Nanobody substitutions against a probable molybdenum cofactor guanylyltransferase

The target is a probable molybdenum cofactor guanylyltransferase from an Anaerolineae bacterium.

Target sequence: MPDVSCAVLAGGASSRFGRDKALVQLGGQTLIQRVVERLGKVSDDVLIVGNRLERFAGMEVRLVEDMVQGAGALGGVYTAVQACRHRRVLCVACDMPFLDLNLIRYMFLISPGYDVVMPYVRGEAEPLHAIYSKTCAAAIKAALDAGERRIISFLGQVRVRDVREDEIRILDPNLRSFFNLNVPGDLARMEAILEEQKAEA

Starting nanobody, numbered sequentially along the chain: QVKLEESGGGLVQAGRSLRLSCAASEHLSSMAFMGWFRQAPGKERESVAVIIVLGGLISYADSVKGRFTISRDNAKKTLYLQMNSLKPEDTAVYYCAAVLKSNPKRASWGQGTQVTVSS

This is the structural model for those sequences.
Amino acid sequence: MPDVSCAVLAGGASSRFGRDKALVQLGGQTLIQRVVERLGKVSDDVLIVGNRLERFAGMEVRLVEDMVQGAGALGGVYTAVQACRHRRVLCVACDMPFLDLNLIRYMFLISPGYDVVMPYVRGEAEPLHAIYSKTCAAAIKAALDAGERRIISFLGQVRVRDVREDEIRILDPNLRSFFNLNVPGDLARMEAILEEQKAEA
Amino acid sequence: QVKLEESGGGLVQAGRSLRLSCAASEHLSSMAFMGWFRQAPGKERESVAVIIVLGGLISYADSVKGRFTISRDNAKKTLYLQMNSLKPEDTAVYYCAAVLKSNPKRASWGQGTQVTVSS
């Protein structure tokens, strides 16, 4: 694989869950600690992009403040693309603790020739588990200037490699990469997955 | 690191075929992924065809679907790219790449083989 960057997006509001999702504990570590540690196994350039970065001061990872305030996930992706060291950056949500490393490696391997590598799961794009090239910067900036906040808004302007669900399931049959924290019961399900992994080790 | 050596490039007329070979220094079963990539002058290197070694799934770039076929010979430790109906747009240096299961952070690359398609 070429040299690659990974960014954890931690700039969003957590009001739906009632807590700061990044700092929710799972098995003695915060979710963001688990995500960063996981990404460190495939990249030498891992950064956290977001706001209120003092929350992460003890972590040994680059901390980058959002360049565009109030710009949603699209603003986070823009910041990641601008700040990452390499040509391409995988952007993931801070609450995805079960990232499949072979899926990530596969996505990077197929990325040359495309501006975006976008997984589709159950017919829906997964923009917070997707690779963005620095060549996206102008299209993202134009979308932000037009008031757009959703990542999908600029995809029509760039070359996108869709990663089909059948490609994903060969590497991640249970789609655990895309499991994130949305409702209270999700944490209990994450703990069950963690216990299953310990028993199989 | 695995050593990869491409061969089979050359000058061909549009509409004709070539077969590229990539000899590996290790068994192909030690790879997580293998593939063919190409780089035209002044352009970024792009993926052409990739195989997920475990399960055998193959993905092709849209520009080569139906014309190119990736295959392998495990006994010869060799990956192939059969390129049919070649177009001038296929002119590039073609590279073989592999990602070892044992060293997942880096891909190994061959030196490349030139393919030139004349009209």

All structures and binding effects described here are computed, not measured.

The first round makes V50L in the binder's CDR2, and predicted affinity is essentially unchanged. Val50 rests against the target's Ile110, whereas the longer leucine lies against Tyr106 and Leu109 on the same helix. One hydrophobic contact seems to be traded for others of similar worth, and the starting design remains the running best.

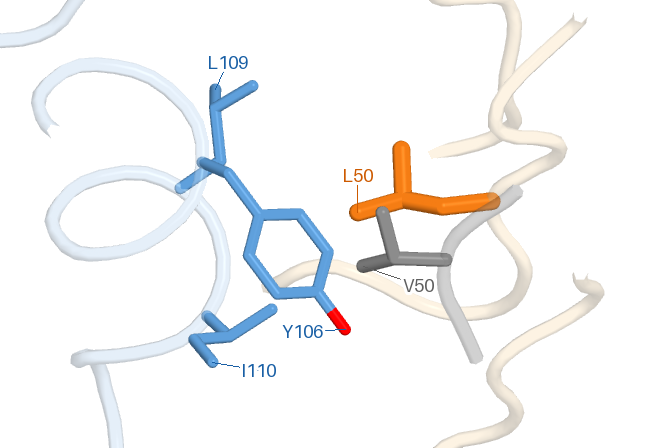
V50L beside target Tyr106, Leu109 and Ile110, with the old side chain in gray, the new one in orange and the target's residues in blue. Each close-up shows one of several predicted models, with close polar atoms joined by dashes; some don't hold up in repeat predictions, and the text doesn't count them.

Next, V99G in CDR3 gives a predicted loss. Val99 only grazes the target's Leu109, yet with glycine there the binder cannot be placed with confidence. So light a contact hardly explains this; the valine may also support the base of the loop, which glycine would leave more flexible.

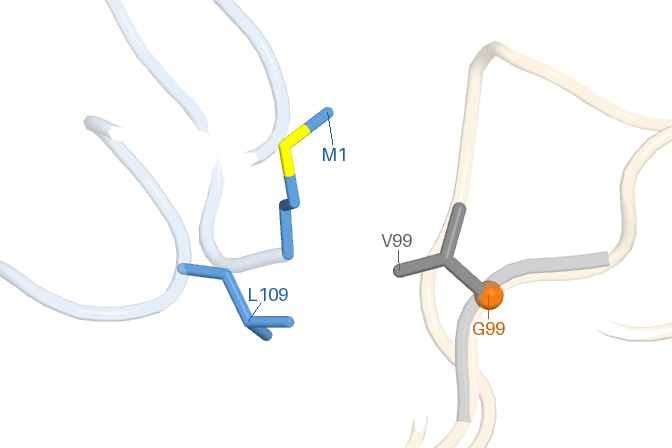
V99G near target Met1 and Leu109, with the variant laid onto the earlier design's pose.

F33I, in CDR1, is predicted to weaken binding greatly. The ring of Phe33 spreads across the target's Asn102, Arg105, Tyr106 and Leu109, a stretch of one helical face. The isoleucine variant has no reliable placement, which suggests that a compact, branched side chain cannot stand in for the broad ring.

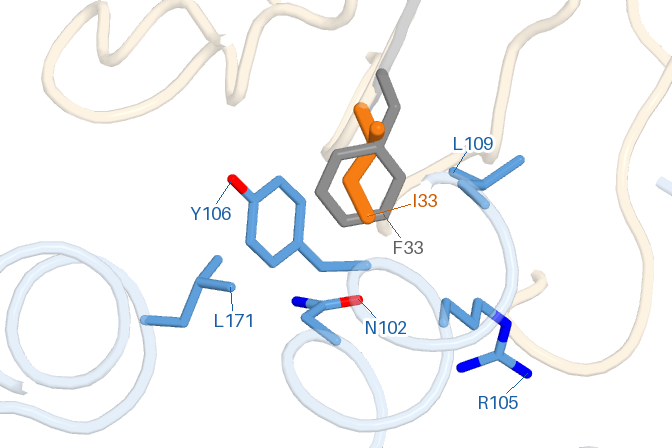
F33I with target Asn102, Arg105, Tyr106, Leu109 and Leu171.

With R106N in CDR3, the computed outcome stays about level. Arginine and asparagine both just brush the target's Met1, and the binder's Val50 picks up a contact with target Tyr106. The positive charge appears to contribute little here, and the substitution is not kept.

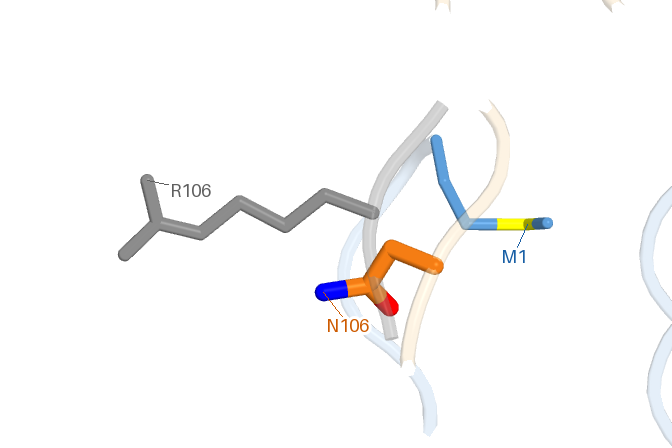
R106N beside target Met1.

P104R, also in CDR3, is computed to be unfavorable. Pro104 lies against the target's Arg105 and hydrogen-bonds to it through its own backbone. Arginine preserves that bond but gives up the packing, and a new contact between binder Val50 and target Tyr106 does not compensate. The cost may come from losing proline's rigidity or from bringing two positive charges together.

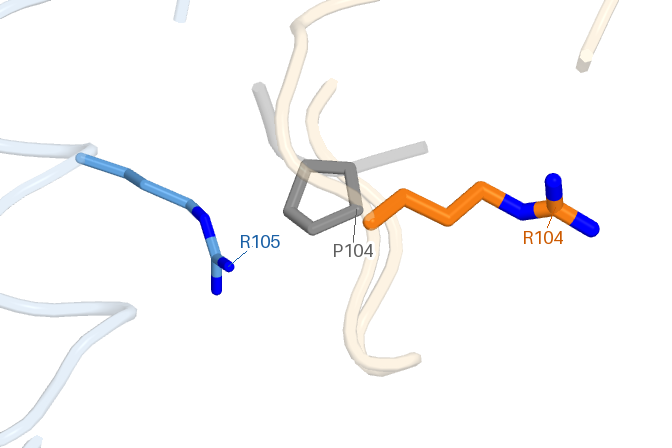
P104R beside target Arg105.

At the neighboring binder position, K105P brings a large predicted loss. Lys105 leans on the target's Lys41, and the proline variant finds no dependable binding arrangement. Proline lacks lysine's reach, has no backbone NH and restricts the chain, so it plausibly reshapes this part of CDR3.

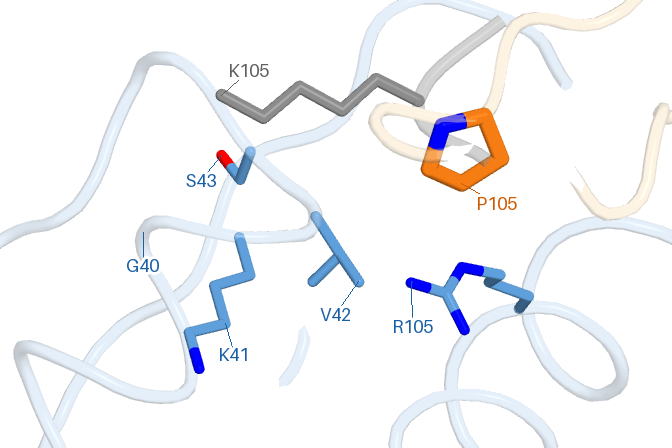
K105P near target Gly40, Lys41, Val42, Ser43 and Arg105, with the variant laid onto the earlier design's pose.

The round with A107V, further along CDR3, leaves predicted affinity about where it was. Ala107 makes only glancing contact with the target's Met1, while valine settles against Leu109. The added hydrophobic surface seems to earn nothing overall, and alanine stays.

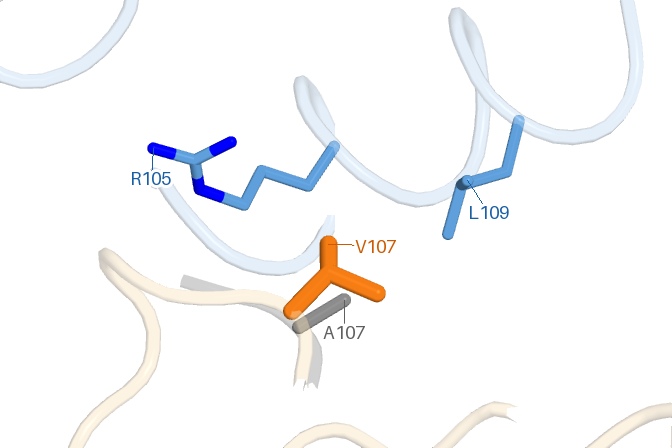
A107V with target Arg105 and Leu109, the old binder laid onto the new pose.

V50A, back in CDR2, is inferior by the score. Alanine is probably too short to maintain valine's contact with the target's Ile110, and the modelled complex becomes uncertain. Since leucine is tolerated, the position appears to need some hydrophobic bulk without being particular about its shape.

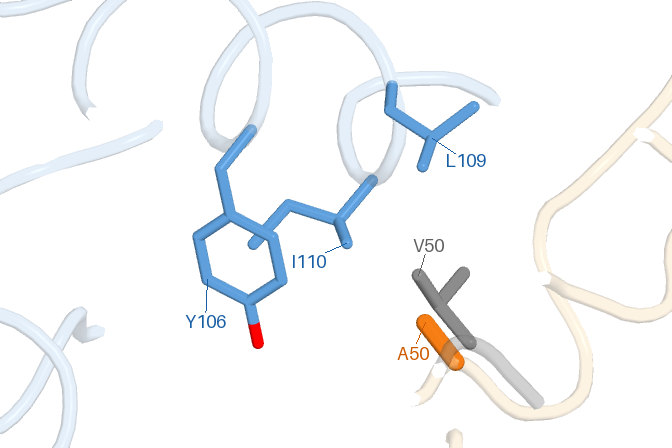
V50A with target Tyr106, Leu109 and Ile110.

Predicted affinity falls sharply with F33L in CDR1. Where phenylalanine covers the target helix from Asn102 to Leu109, leucine yields no trustworthy placement. It is hydrophobic and branches at the same carbon as phenylalanine, so the missing ingredient is likely the flat aromatic surface.

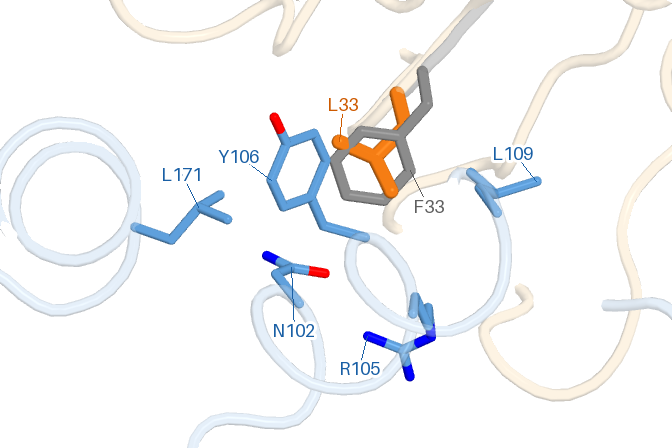
F33L with target Asn102, Arg105, Tyr106, Leu109 and Leu171.

F33V at the same position is a predicted loss. Valine holds on to the target's Tyr106 and Leu109 but no longer reaches Asn102 or Arg105, consistent with a small side chain covering only part of the ring's footprint. The contacts do not explain why it suffers less than the larger isoleucine and leucine.

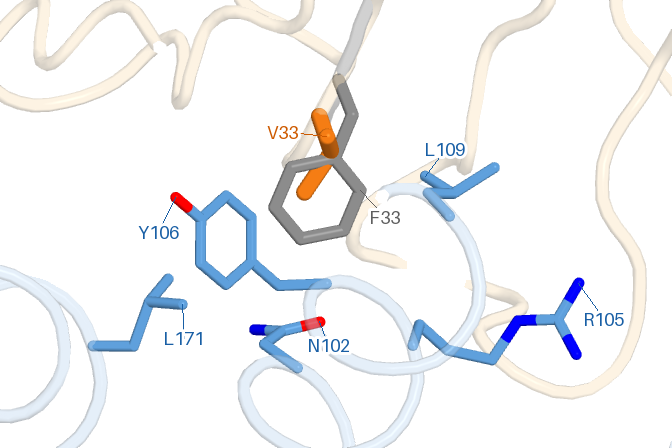
F33V with target Asn102, Arg105, Tyr106, Leu109 and Leu171.

F33N is computed to be strongly unfavorable. The ring's contacts give way to an uncertain complex, and a small polar amide is presumably a poor partner for the target's Tyr106 and Leu109. Neither aliphatic nor polar replacements have matched Phe33, and the starting design is still the running best.

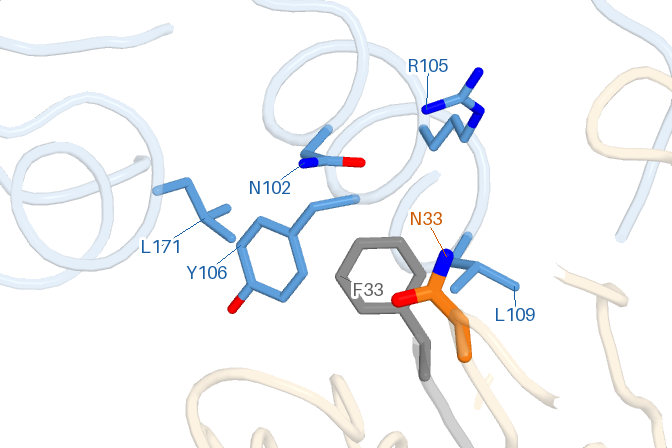
F33N with target Asn102, Arg105, Tyr106, Leu109 and Leu171.

A107E in CDR3 is predicted to strengthen binding. In place of alanine's faint touch on the target's Met1, glutamate lies against that residue, hydrogen-bonds to its backbone and forms a salt bridge with target Arg105. Binder Val50 also gains target Tyr106, though that contact has appeared before without benefit. Because valine at 107 made no difference, the gain probably comes from the carboxylate and its polar partners. This design becomes the running best.

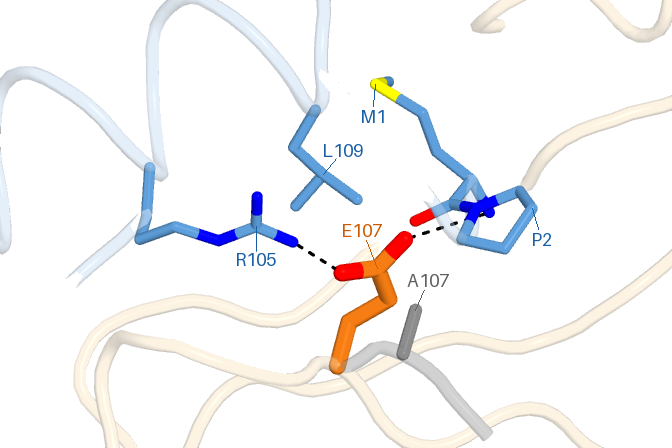
A107E with target Met1, Pro2, Arg105 and Leu109.

On that background, L54K in CDR2 makes no appreciable difference by the score. Leu54 skims the target's Ile170, and lysine has no lasting contact at all. The position seems to lie at the rim, where a charge can face solvent, and leucine is retained.

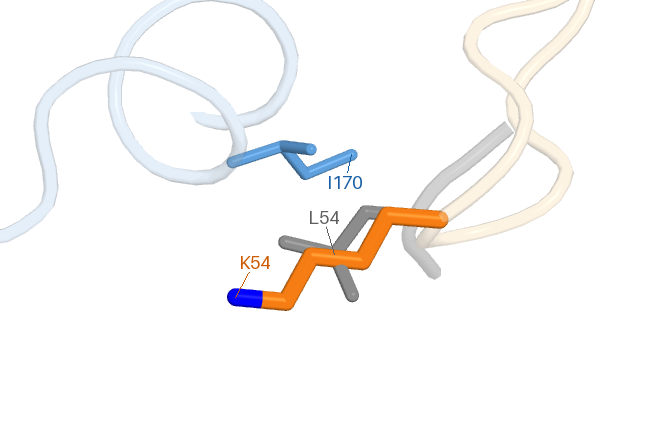
L54K near target Ile170.

I52M, also in CDR2, is computed to be roughly neutral. Ile52 sits against the target's Tyr106, Ile170 and Leu171, a hydrophobic patch shared between two helices. Methionine keeps these and extends to Glu167. Meanwhile, binder Lys105 gains a hydrogen bond from its backbone to target Arg105 and loses touch with target Val42. The changes appear to balance, and methionine is not adopted.

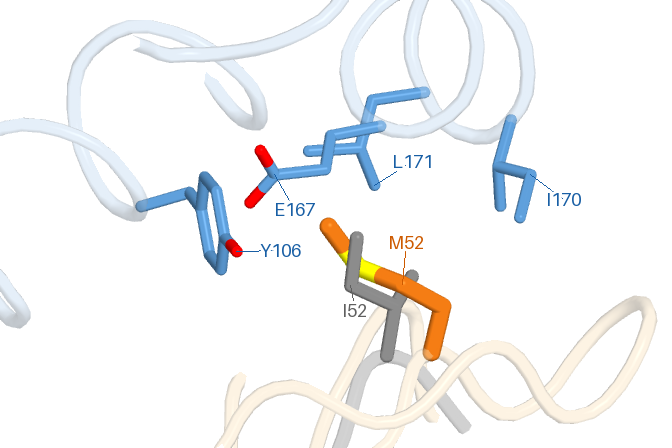
I52M with target Tyr106, Glu167, Ile170 and Leu171.

I52L produces a large predicted gain. Leucine keeps isoleucine's contacts with the target's Tyr106, Ile170 and Leu171 and adds Glu167. Elsewhere, binder Ala32 and Pro104 both meet target Asn102, and Lys105 makes the same exchange as in the methionine variant, while Phe33 loses target Leu171. Methionine touches the same target residues as leucine, so those contacts alone cannot explain the difference. Leucine's shape may seat the binder better, as the new contacts at Asn102 suggest. The running best now carries Leu52 and Glu107.

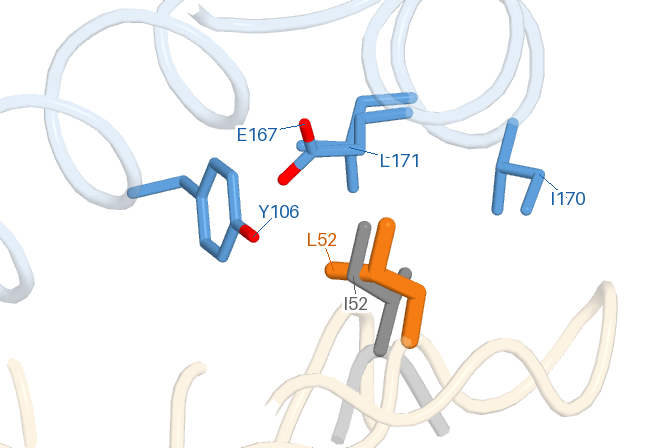
I52L with target Tyr106, Glu167, Ile170 and Leu171.

With L52Y, predicted affinity rises. Tyrosine stays against the target's Ile170 and Leu171 but gives up Tyr106 and Glu167. Around it the interface adjusts: binder Phe33 gains target Asn102 and Leu171, and framework Ser47 hydrogen-bonds to the backbone of target Leu109. Contacts of binder Ala32, Glu44 and Leu57 with target Asn102, Pro112 and Asp166, respectively, disappear. The ring may suit the Ile170 and Leu171 surface while letting Phe33 settle more fully, although these effects cannot be separated. Tyr52 joins Glu107 in the running best.

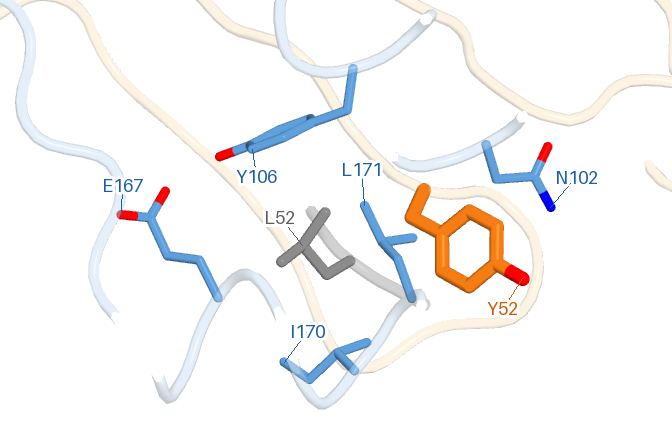
L52Y with target Asn102, Tyr106, Glu167, Ile170 and Leu171.

K105P, now made in the CDR3 of this design, is far inferior by the score. Lys105 here hydrogen-bonds to the backbone of the target's Gly40 and lies along Lys41 and Val42. Proline keeps Val42 but otherwise shifts to target Leu101, Asn102 and Arg105. Binder Phe33 loses target Asn102 and Arg105, and Ser47 loses its bond to target Leu109, while Glu44 regains target Pro112. As in the earlier background, proline probably distorts the loop, and its new contacts do not make up for the disturbance. Lysine stays.

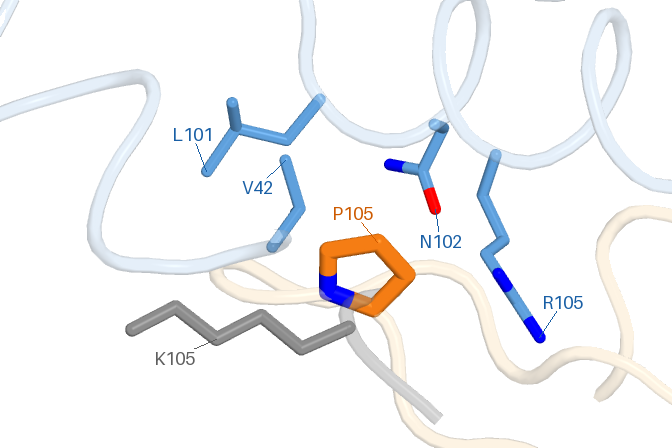
K105P with target Val42, Leu101, Asn102 and Arg105, the old binder laid onto the new pose.

The best design overall carries A107E and I52Y, the latter reached by way of leucine. It is far superior to the start by the score, and its interface is predicted with confidence.

Final sequence: QVKLEESGGGLVQAGRSLRLSCAASEHLSSMAFMGWFRQAPGKERESVAVIYVLGGLISYADSVKGRFTISRDNAKKTLYLQMNSLKPEDTAVYYCAAVLKSNPKRESWGQGTQVTVSS

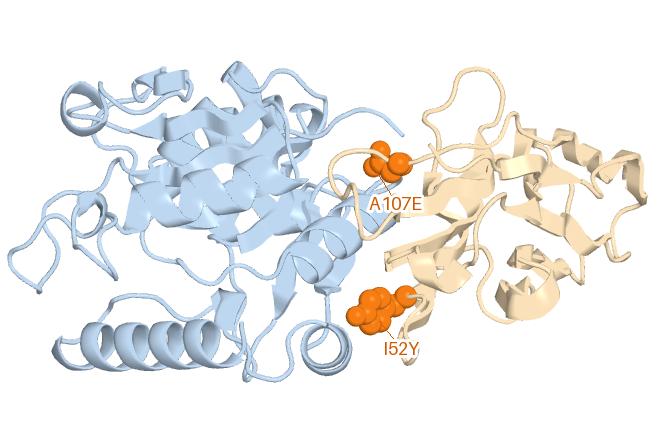
The whole final complex, with the target in pale blue, the binder in pale orange and the side chains that differ from the start as orange spheres.

The predictions favor a binder that covers the target helix bearing Asn102, Arg105, Tyr106, Leu109 and Ile110, together with the adjoining Ile170 and Leu171. On the binder, that means phenylalanine at 33, a medium hydrophobic residue such as valine or leucine at 50, and valine retained at 99. At 52, tyrosine is preferred, followed by leucine, with isoleucine and methionine behind. Binder Phe37 and Leu57 extend this hydrophobic surface in the model, though neither was varied.

Around that core, the predictions favor polar side chains with definite partners. Glutamate at binder position 107 beats alanine and valine, although its salt bridge to target Arg105 and hydrogen bond to Met1 are not evident in the final model, where it simply rests against Met1. Binder Lys105 reaches the target's Gly40 to Val42, and proline does better than arginine at 104. Also untested, but present in the final model, are the salt bridges from binder Glu44 to target Arg87 and Arg88, and the hydrogen bonds from Ser47 to the target backbone and from Ser59 to target Arg161.

Binder positions 54 and 106 look permissive, each on the evidence of one substitution. What the predictions advise against is replacing the ring at 33 with an aliphatic or small polar side chain, shrinking 50 or 99, and putting arginine at 104 or proline at 105.